# Design review: a minibinder against a Bacteroidales O-antigen related protein

The binder covers a surface of this O-antigen related protein that is built mostly from loops. Two adjacent phenylalanines and a stretch rich in proline and other hydrophobic residues form a nonpolar patch. Acidic residues border it in one place, and an arginine-bearing segment in another.

Target sequence: MLIDSSIINKIKAEAEHSPRRRMNFCLHEDFFSNAQKMLNYFLPDTVVPIHRHQTKNETYIIISGKVEVIFTNDHKEVCNTFILNRENGVYGIDIPKGQWHTIKVKEPSLIFECSDGPYIPLLEDDILGSL

Starting binder sequence: MTLAEKLAIEKEKYLEILKKYTDPTEIFYHYVLAWLEVRYNAGEITKEEYERQRAKILAKAENAEEPDFL

Modelled complex:
């Protein structure tokens, strides 16, 4: 299967109809897969809560658009911000396990995301809420 | 033993449970329930916390709430 404009336009359309204003497309077989790999399409009004993954790193590669990745402490205080876009030569980020993070979407964006599997759902204590 | 290794030991059990569902939303919530049970059996959460969270996840499944895949 090619990852082409046909698939990207489908994901974009789904994001436009999602109450979360984003949509993923999984490239792995299921939640048990030893590698989790997906495309994420983000609209600018996407809201992602501050959260952490305690068991694995999470890698983002930006394919198009502009996304600000925000690191916080456990009190929602901003520690670092990183702007992902091709124009600045910033093509991705590797988020360490345990790092509280969220994103702000500056324009419609497509990100390839991967991590070691299987998918491990977050506990309530791994979600702080909005900035 | 890691949580992923503990899940791998019971993977066949949870695969059989998940095979009952074709809807991606139902598959997601039942996968979350499987992990909640693994965590409870590993002593990572109390019985009270397990029962509370299980009820919330089942309610989301019944309401077909769009998953927040974080």
């Amino acid at each position: 299967m090619l990852i082409d404009s046909s698939i990207i336009n489908k994901i974009k359309a789904e994001a436009e109809h999602s109450p979360r204003r984003r949509m993923n497309f999984c490239l792995h077989e299921d939640f048990f897969s030893n590698a989790q790999k997906m495309l994420n399409y983000f609209l600018p009004d996407t809201v992602v809560p501050i959260h952490r993954h305690q068991t694995k790193n999470e890698t983002y590669i930006i394919i198009s658009g502009k996304v600000e990745v925000i690191f916080t402490n456990d009190h929602k205080e901003v520690c670092n911000t990183f702007i992902l876009n091709r124009e600045n030569g910033v093509y991705g980020i590797d988020i360490p396990k345990g790092q509280w993070h969220t994103i702000k979407v500056k324009e419609p964006s497509l990100i390839f995301e991967c991590s070691d599997g299987p998918y491990i759902p977050l506990l309530e204590d791994d979600i702080l809420g909005s900035l | 033993m890691t949580l992923a290794e503990k899940l791998a030991i019971e993977k066949e059990k949870y695969l059989e449970i998940l095979k009952k569902y074709t809807d991606p939303t139902e598959i997601f919530y039942h996968y979350v329930l499987a992990w909640l049970e693994v965590r409870y059996n590993a002593g990572e959460i109390t019985k009270e916390e397990y029962e509370r969270q299980r009820a919330k996840i089942l309610a989301k499944a019944e309401n077909a709430e769009e998953p927040d895949f974080l």

All structures and binding changes described here come from computation, not from laboratory measurement.

The 70-residue binder has three helices and a C-terminal tail. Helices 1 and 2 cover target F31, F32 and P118 to L123, helix 3 faces target E124, and the tail runs past target R20 to end beside target P49 and H51. Target residues are always labelled as such, and all others belong to the binder. Each variant is made from the current lead, initially the starting design.

## Helix 2 and the tip of the tail

F28Y/Y31M/Q53Y changes helices 2 and 3. F28 lies against target F31 and Y119, and Q53 against target E124. Y31 sits among target F31, F32, Y119 and P121, hydrogen bonding to the target backbone. Together the replacements probably impair binding severely. Y28 keeps only target Y119, Y53 adds target L123, and M31 keeps only the two phenylalanines. Losing the ring and hydroxyl of Y31 is a plausible cause, though the three effects cannot be separated.

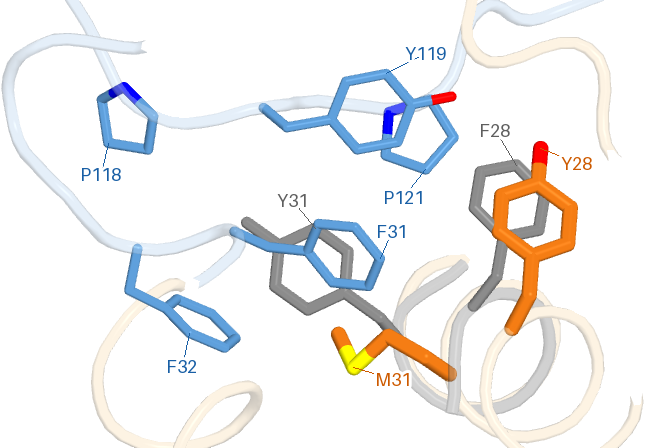
Y31M and F28Y near target F31, F32, Y119 and P121, with old side chains in gray, new ones in orange and target residues in blue. Only one of the repeated predictions is pictured each time, with dashes for its possible hydrogen bonds; the text follows the consensus of the predictions, so the two can differ.

L70D replaces the terminal leucine, which touches target P49, H51, L122 and I127 and bonds through its backbone to target Y119. With L70D in place, the binder is predicted to underperform the current lead. The aspartate trades those contacts for a salt bridge to target R22 and comes close to target E58 and E113. The bridge likely fails to repay the lost packing and the repulsion between acids.

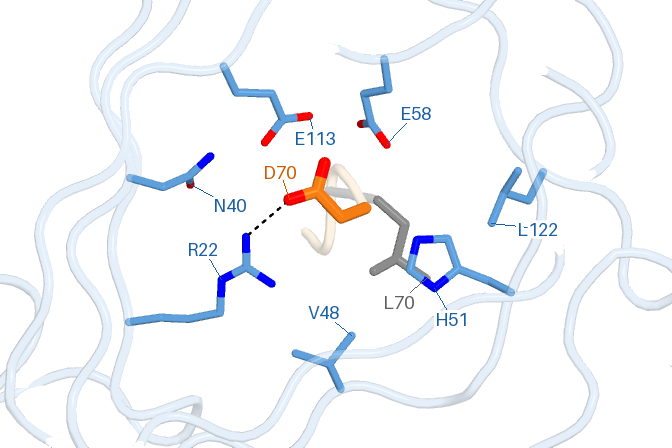
L70D among target R22, H51, E58, E113 and L122.

## Helix 1 beside target T55 and F32

L3Y alters a leucine that has no consistent contact with the target. Set against the current lead, the variant is predicted to bind more tightly, and it becomes the lead. Y3 rests on target T55 and hydrogen bonds to it, so its length and hydroxyl seem to supply a new anchor. The helix's other contacts shift too: L7 moves from target F32 to target I120, E10 meets target F32, Y14 meets target D30, and L15 and L18 leave target F32.

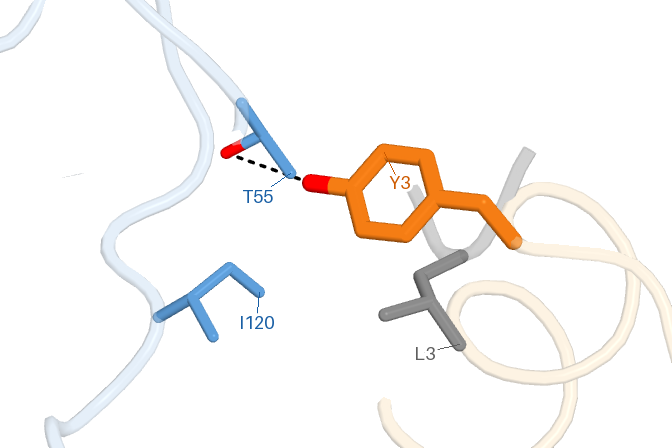
L3Y beside target T55 and I120.

K11R replaces a lysine lying on target F32. The computed outcome is a complex of about the same stability. Arginine touches the same ring, suggesting that either long, basic side chain serves here. The lead keeps its lysine.

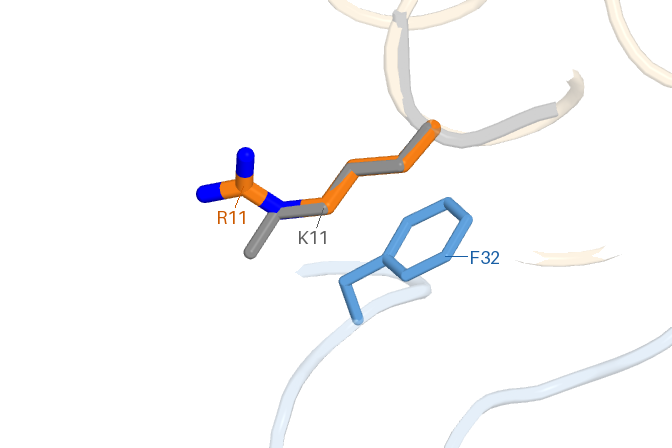
K11R beside target F32.

## Across the hydrophobic patch and its borders

Y31K/E65Q/F69Y involves Y31 in its aromatic cluster, E65, which only grazes target R20, and F69, which sits on target F31 and Y119. Predicted binding worsens greatly. The binder can no longer be placed reliably, so there are no new contacts to interpret. A charged lysine in a hydrophobic cluster is the chemical suspect, but the tail replacements may contribute.

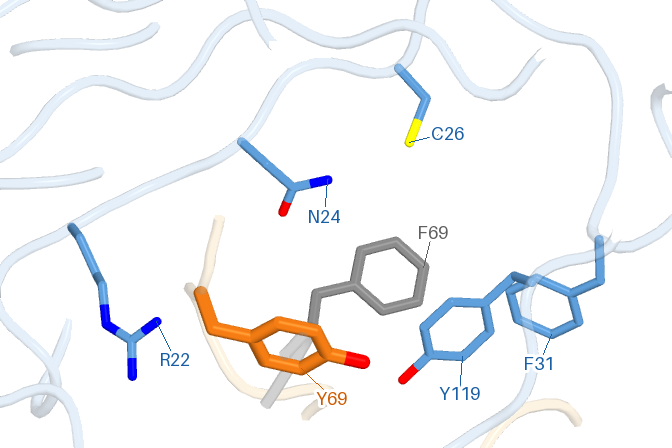
F69Y near target R22, N24, F31 and Y119, with the variant laid onto the earlier design's pose.

Y3H/E66D/L70I changes both ends of the chain. Y3 bonds to target T55, E66 bonds to target S18 and forms a salt bridge with target R20, and L70 touches target P49, H51 and L122. This binder is expected to fall far short of the current lead. H3 still touches target T55 but loses the hydrogen bond, and D66 keeps only a backbone bond to target R20. I70 loses target L122 and the bond to target Y119. Several small losses may be adding up.

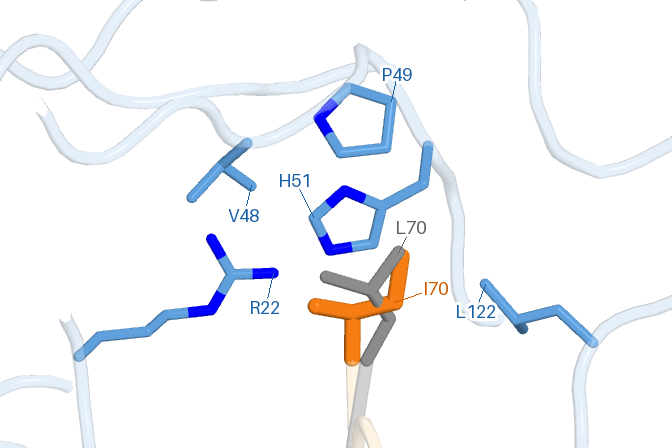
L70I among target V48, P49, H51 and L122.

Y3E/I27V/W35E replaces Y3 at target T55, I27 at the fringe of target F31, and W35, which spans target I120, P121 and L123 from helix 2. The set probably impairs binding severely, and no dependable bound arrangement emerges. Exchanging a broad indole for a carboxylate over nonpolar residues is a likely cost, as is giving up Y3.

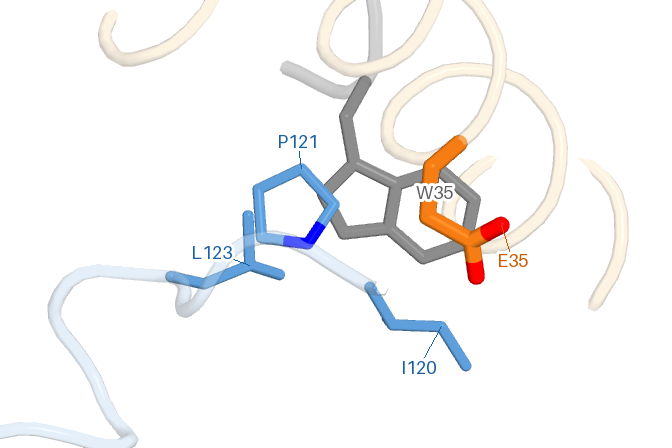
W35E beside target I120, P121 and L123.

L7W/K11V/P67W alters L7 on target P118 and I120, K11 on target F32, and P67, which brushes target R20. With these in place, the modelled binder appears much weaker than the current lead. W7 keeps only target I120, V11 makes no steady contact, and W67 hydrogen bonds to target Y119. E10 and Y14 also lose contacts with target D30 to F32, which suggests that helix 1 is displaced.

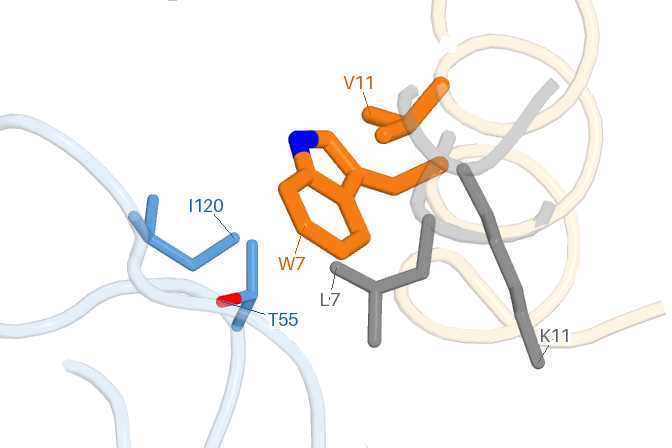
L7W and K11V with target T55 and I120, the old binder laid onto the new pose.

Y3F/K11R/F69M changes the residues on target T55, target F32, and target F31 and Y119, respectively. Variant and current lead are predicted to bind about equally, so the lead stands. F3 lacks the hydrogen bond but touches target T55 and I120, R11 stays on target F32, and M69 keeps target F31. An aromatic ring of this size at position 3 may therefore matter more than its hydroxyl.

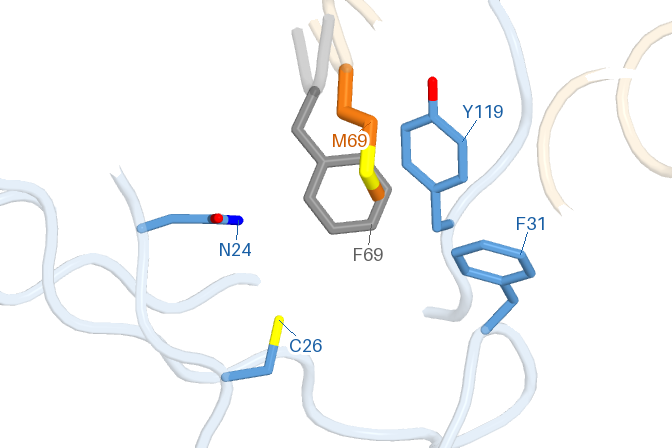
F69M among target N24, C26, F31 and Y119.

## Helix 1 and the edge at target L123 and E124

Y14H/E49M/K56Y replaces Y14, which covers target D30, F31 and F32, and two helix 3 residues near target E124: the like-charged E49 and the salt-bridging K56. The predicted outcome is a strongly destabilized complex. M49 settles against target L123 and E124, but H14 and Y56 hold no steady contacts, and Y3, L7 and E10 each lose a partner. Any relief of repulsion seems outweighed by the lost salt bridge and helix 1 packing.

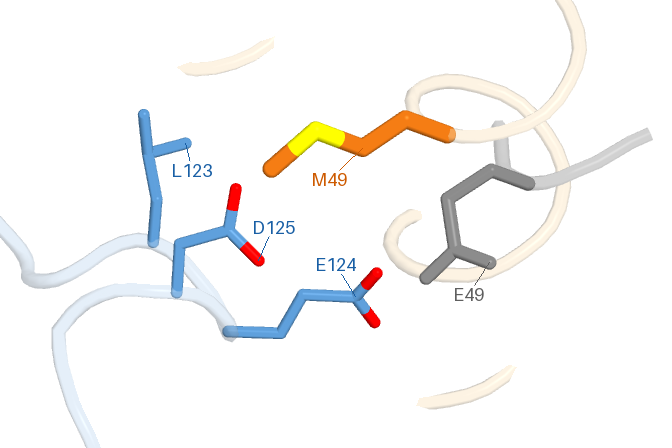
E49M beside target L123, E124 and D125.

E10F/K11R/I45M changes two residues on target F32 and a loop isoleucine with no regular target contact. Predicted binding improves greatly, and all three replacements join L3Y in the current lead. F10 bridges target F32, I120 and P121, R11 remains on target F32, and M45 only skims target L123. Since K11R alone is neutral, a hydrophobic ring replacing an acid over this patch is an attractive explanation, but no variant isolates it.

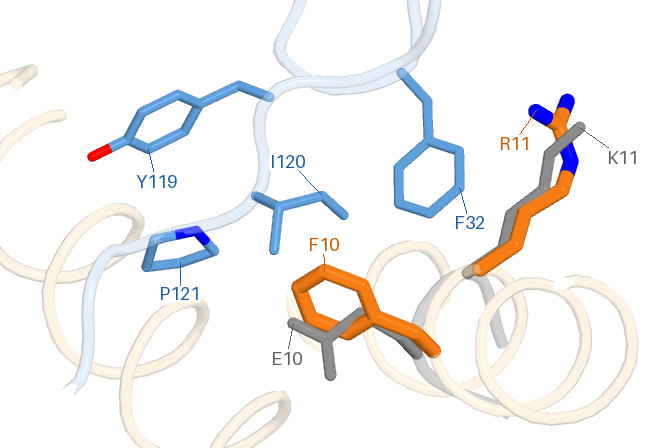
E10F and K11R near target F32, Y119, I120 and P121.

## The tail and the site at target F31 and Y119

L7F/E65K/F69L alters L7, now on target F32 and P118, E65, which has no steady partner, and F69 on target F31 and Y119. This binder is predicted to underperform the current lead. F7 adds target I120 and K65 grazes target P19. L69 exchanges target F31 for target M38 and makes a backbone bond to target R20. Meanwhile D68 loses its packing against target R20 and its salt bridge to target R22, so a shifted tail may be responsible.

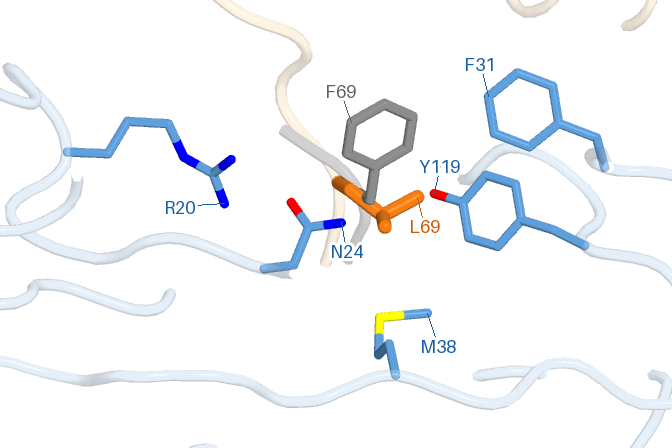
F69L among target R20, N24, F31, M38 and Y119.

F10L/L15E/F69L combines the same tail replacement with changes to the bridging F10 and to L15, which is now out of contact. It probably makes no real difference to binding and is not kept. L10 touches only target F32, E15 stays free, and L69 touches target N24, F31 and Y119. Leucine can evidently fit at position 69, and the full reach of F10 appears dispensable in this combination.

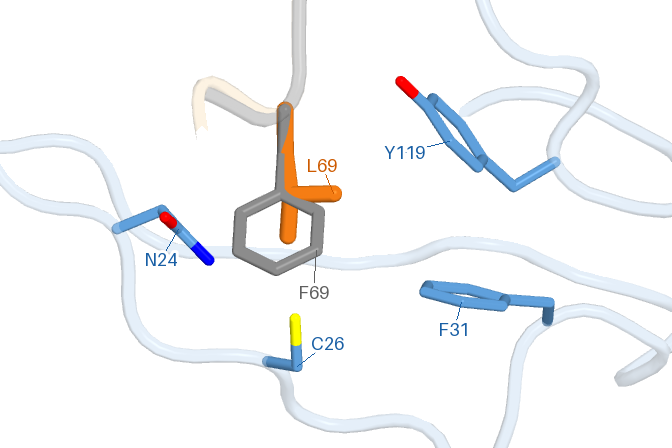
F69L among target N24, C26, F31 and Y119.

E66Q removes the charge from a residue that hydrogen bonds to target S18. With E66Q in place, the binder is expected to match the current lead, which is retained. Glutamine preserves that bond and adds one from its backbone to target R20, so the charge seems unnecessary.

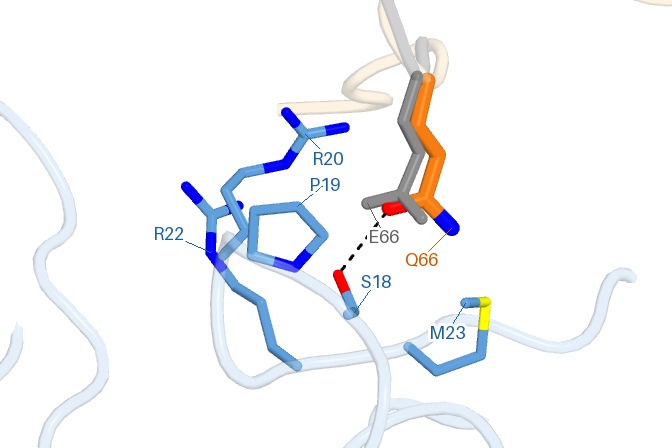
E66Q near target S18, P19, R20 and R22.

E66P puts proline at the same site beside target S18. Compared with the current lead, its modelled binding is about the same, and E66 stays. The bond to target S18 disappears while a backbone bond to target R20 forms. Either the two offset each other or this side chain contributes little.

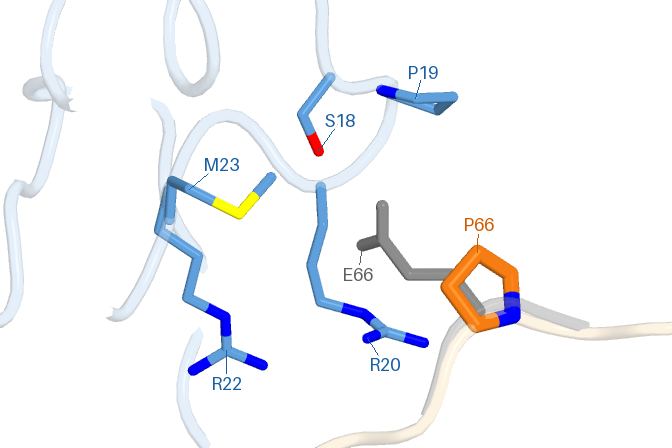
E66P near target S18, P19, R20 and R22.

L70V shortens the residue that touches target P49, H51 and L122 and bonds to target Y119. The predicted stability of the complex is essentially unchanged, and the lead keeps leucine. Valine holds only target H51 and L122, which apparently suffices. Both weaker variants involving this position, with aspartate or isoleucine, lose target L122, although the isoleucine comes with other replacements.

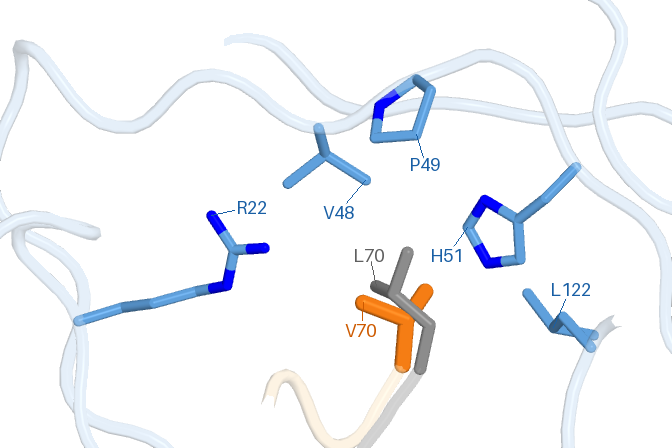
L70V among target V48, P49, H51 and L122.

Y31W enlarges the ring that lies among target F31, F32, Y119 and P121 and bonds to the backbone of target Y119. Computed binding worsens. Tryptophan gains target I120 but loses target F32 and the hydrogen bond. As a single replacement, it suggests that the site prefers tyrosine's shape and hydroxyl to extra aromatic area.

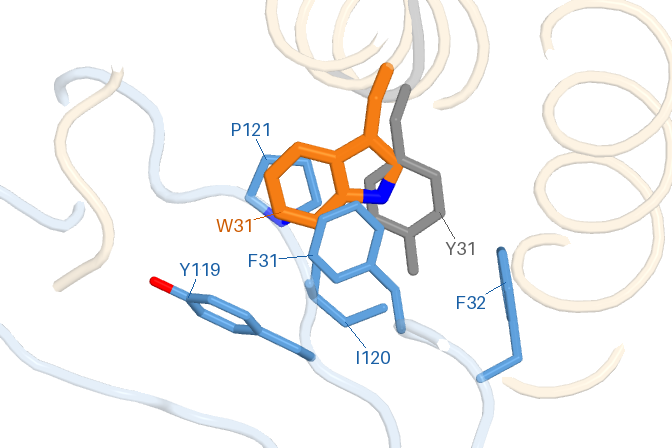
Y31W among target F31, F32, Y119, I120 and P121.

F69M, this time alone, replaces the ring on target F31 and Y119. The binder is predicted to match the current lead, so F69 remains. Methionine reaches both residues, though L70 loses its backbone bond to target Y119. Hydrophobic bulk seems to be enough here without aromaticity.

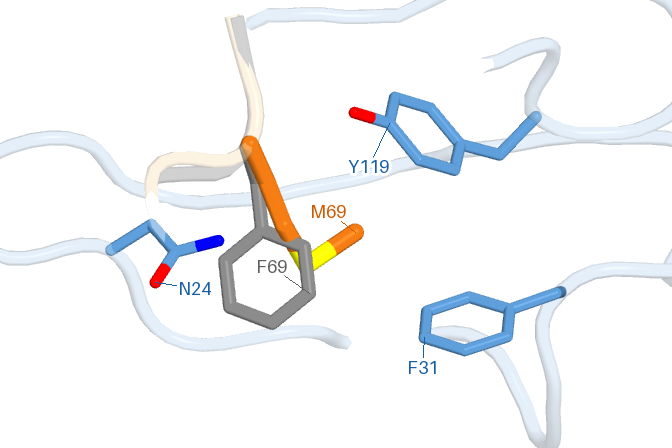
F69M beside target N24, F31 and Y119.

## The interface as a whole

The best design carries L3Y/E10F/K11R/I45M. It is predicted to bind far better than the starting design, with a confidently modelled interface.

Final binder sequence: MTYAEKLAIFREKYLEILKKYTDPTEIFYHYVLAWLEVRYNAGEMTKEEYERQRAKILAKAENAEEPDFL

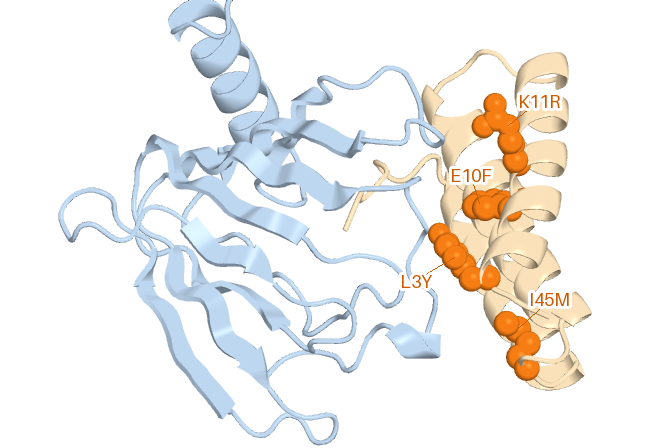
The whole final complex, with the target in pale blue, the binder in pale orange and side chains that differ from the start as orange spheres.

The predictions favor broad hydrophobic coverage of target F31, F32 and P118 to L123. Tyrosine is preferred at position 31, where it both packs and bonds to the target backbone, and tyrosine or probably phenylalanine at position 3 extends the interface to target T55. Evidence from combined replacements also favors a hydrophobic residue at position 10, along with keeping L7, Y14 and W35. Lysine and arginine do equally well at position 11.

Around that patch, the best model pairs opposite charges: R52 and K56 with target E124, R39 with target D125, and D68 with target R20 and R22. The tail allows some choice, accepting glutamate, glutamine or proline at position 66, phenylalanine, methionine or in some settings leucine at 69, and leucine or valine at 70. The predictions argue against aspartate at position 70 and tryptophan at 31. Less directly, they disfavor charged residues at 31 or 35 and combinations that pull Y14 away from target D30 and F31.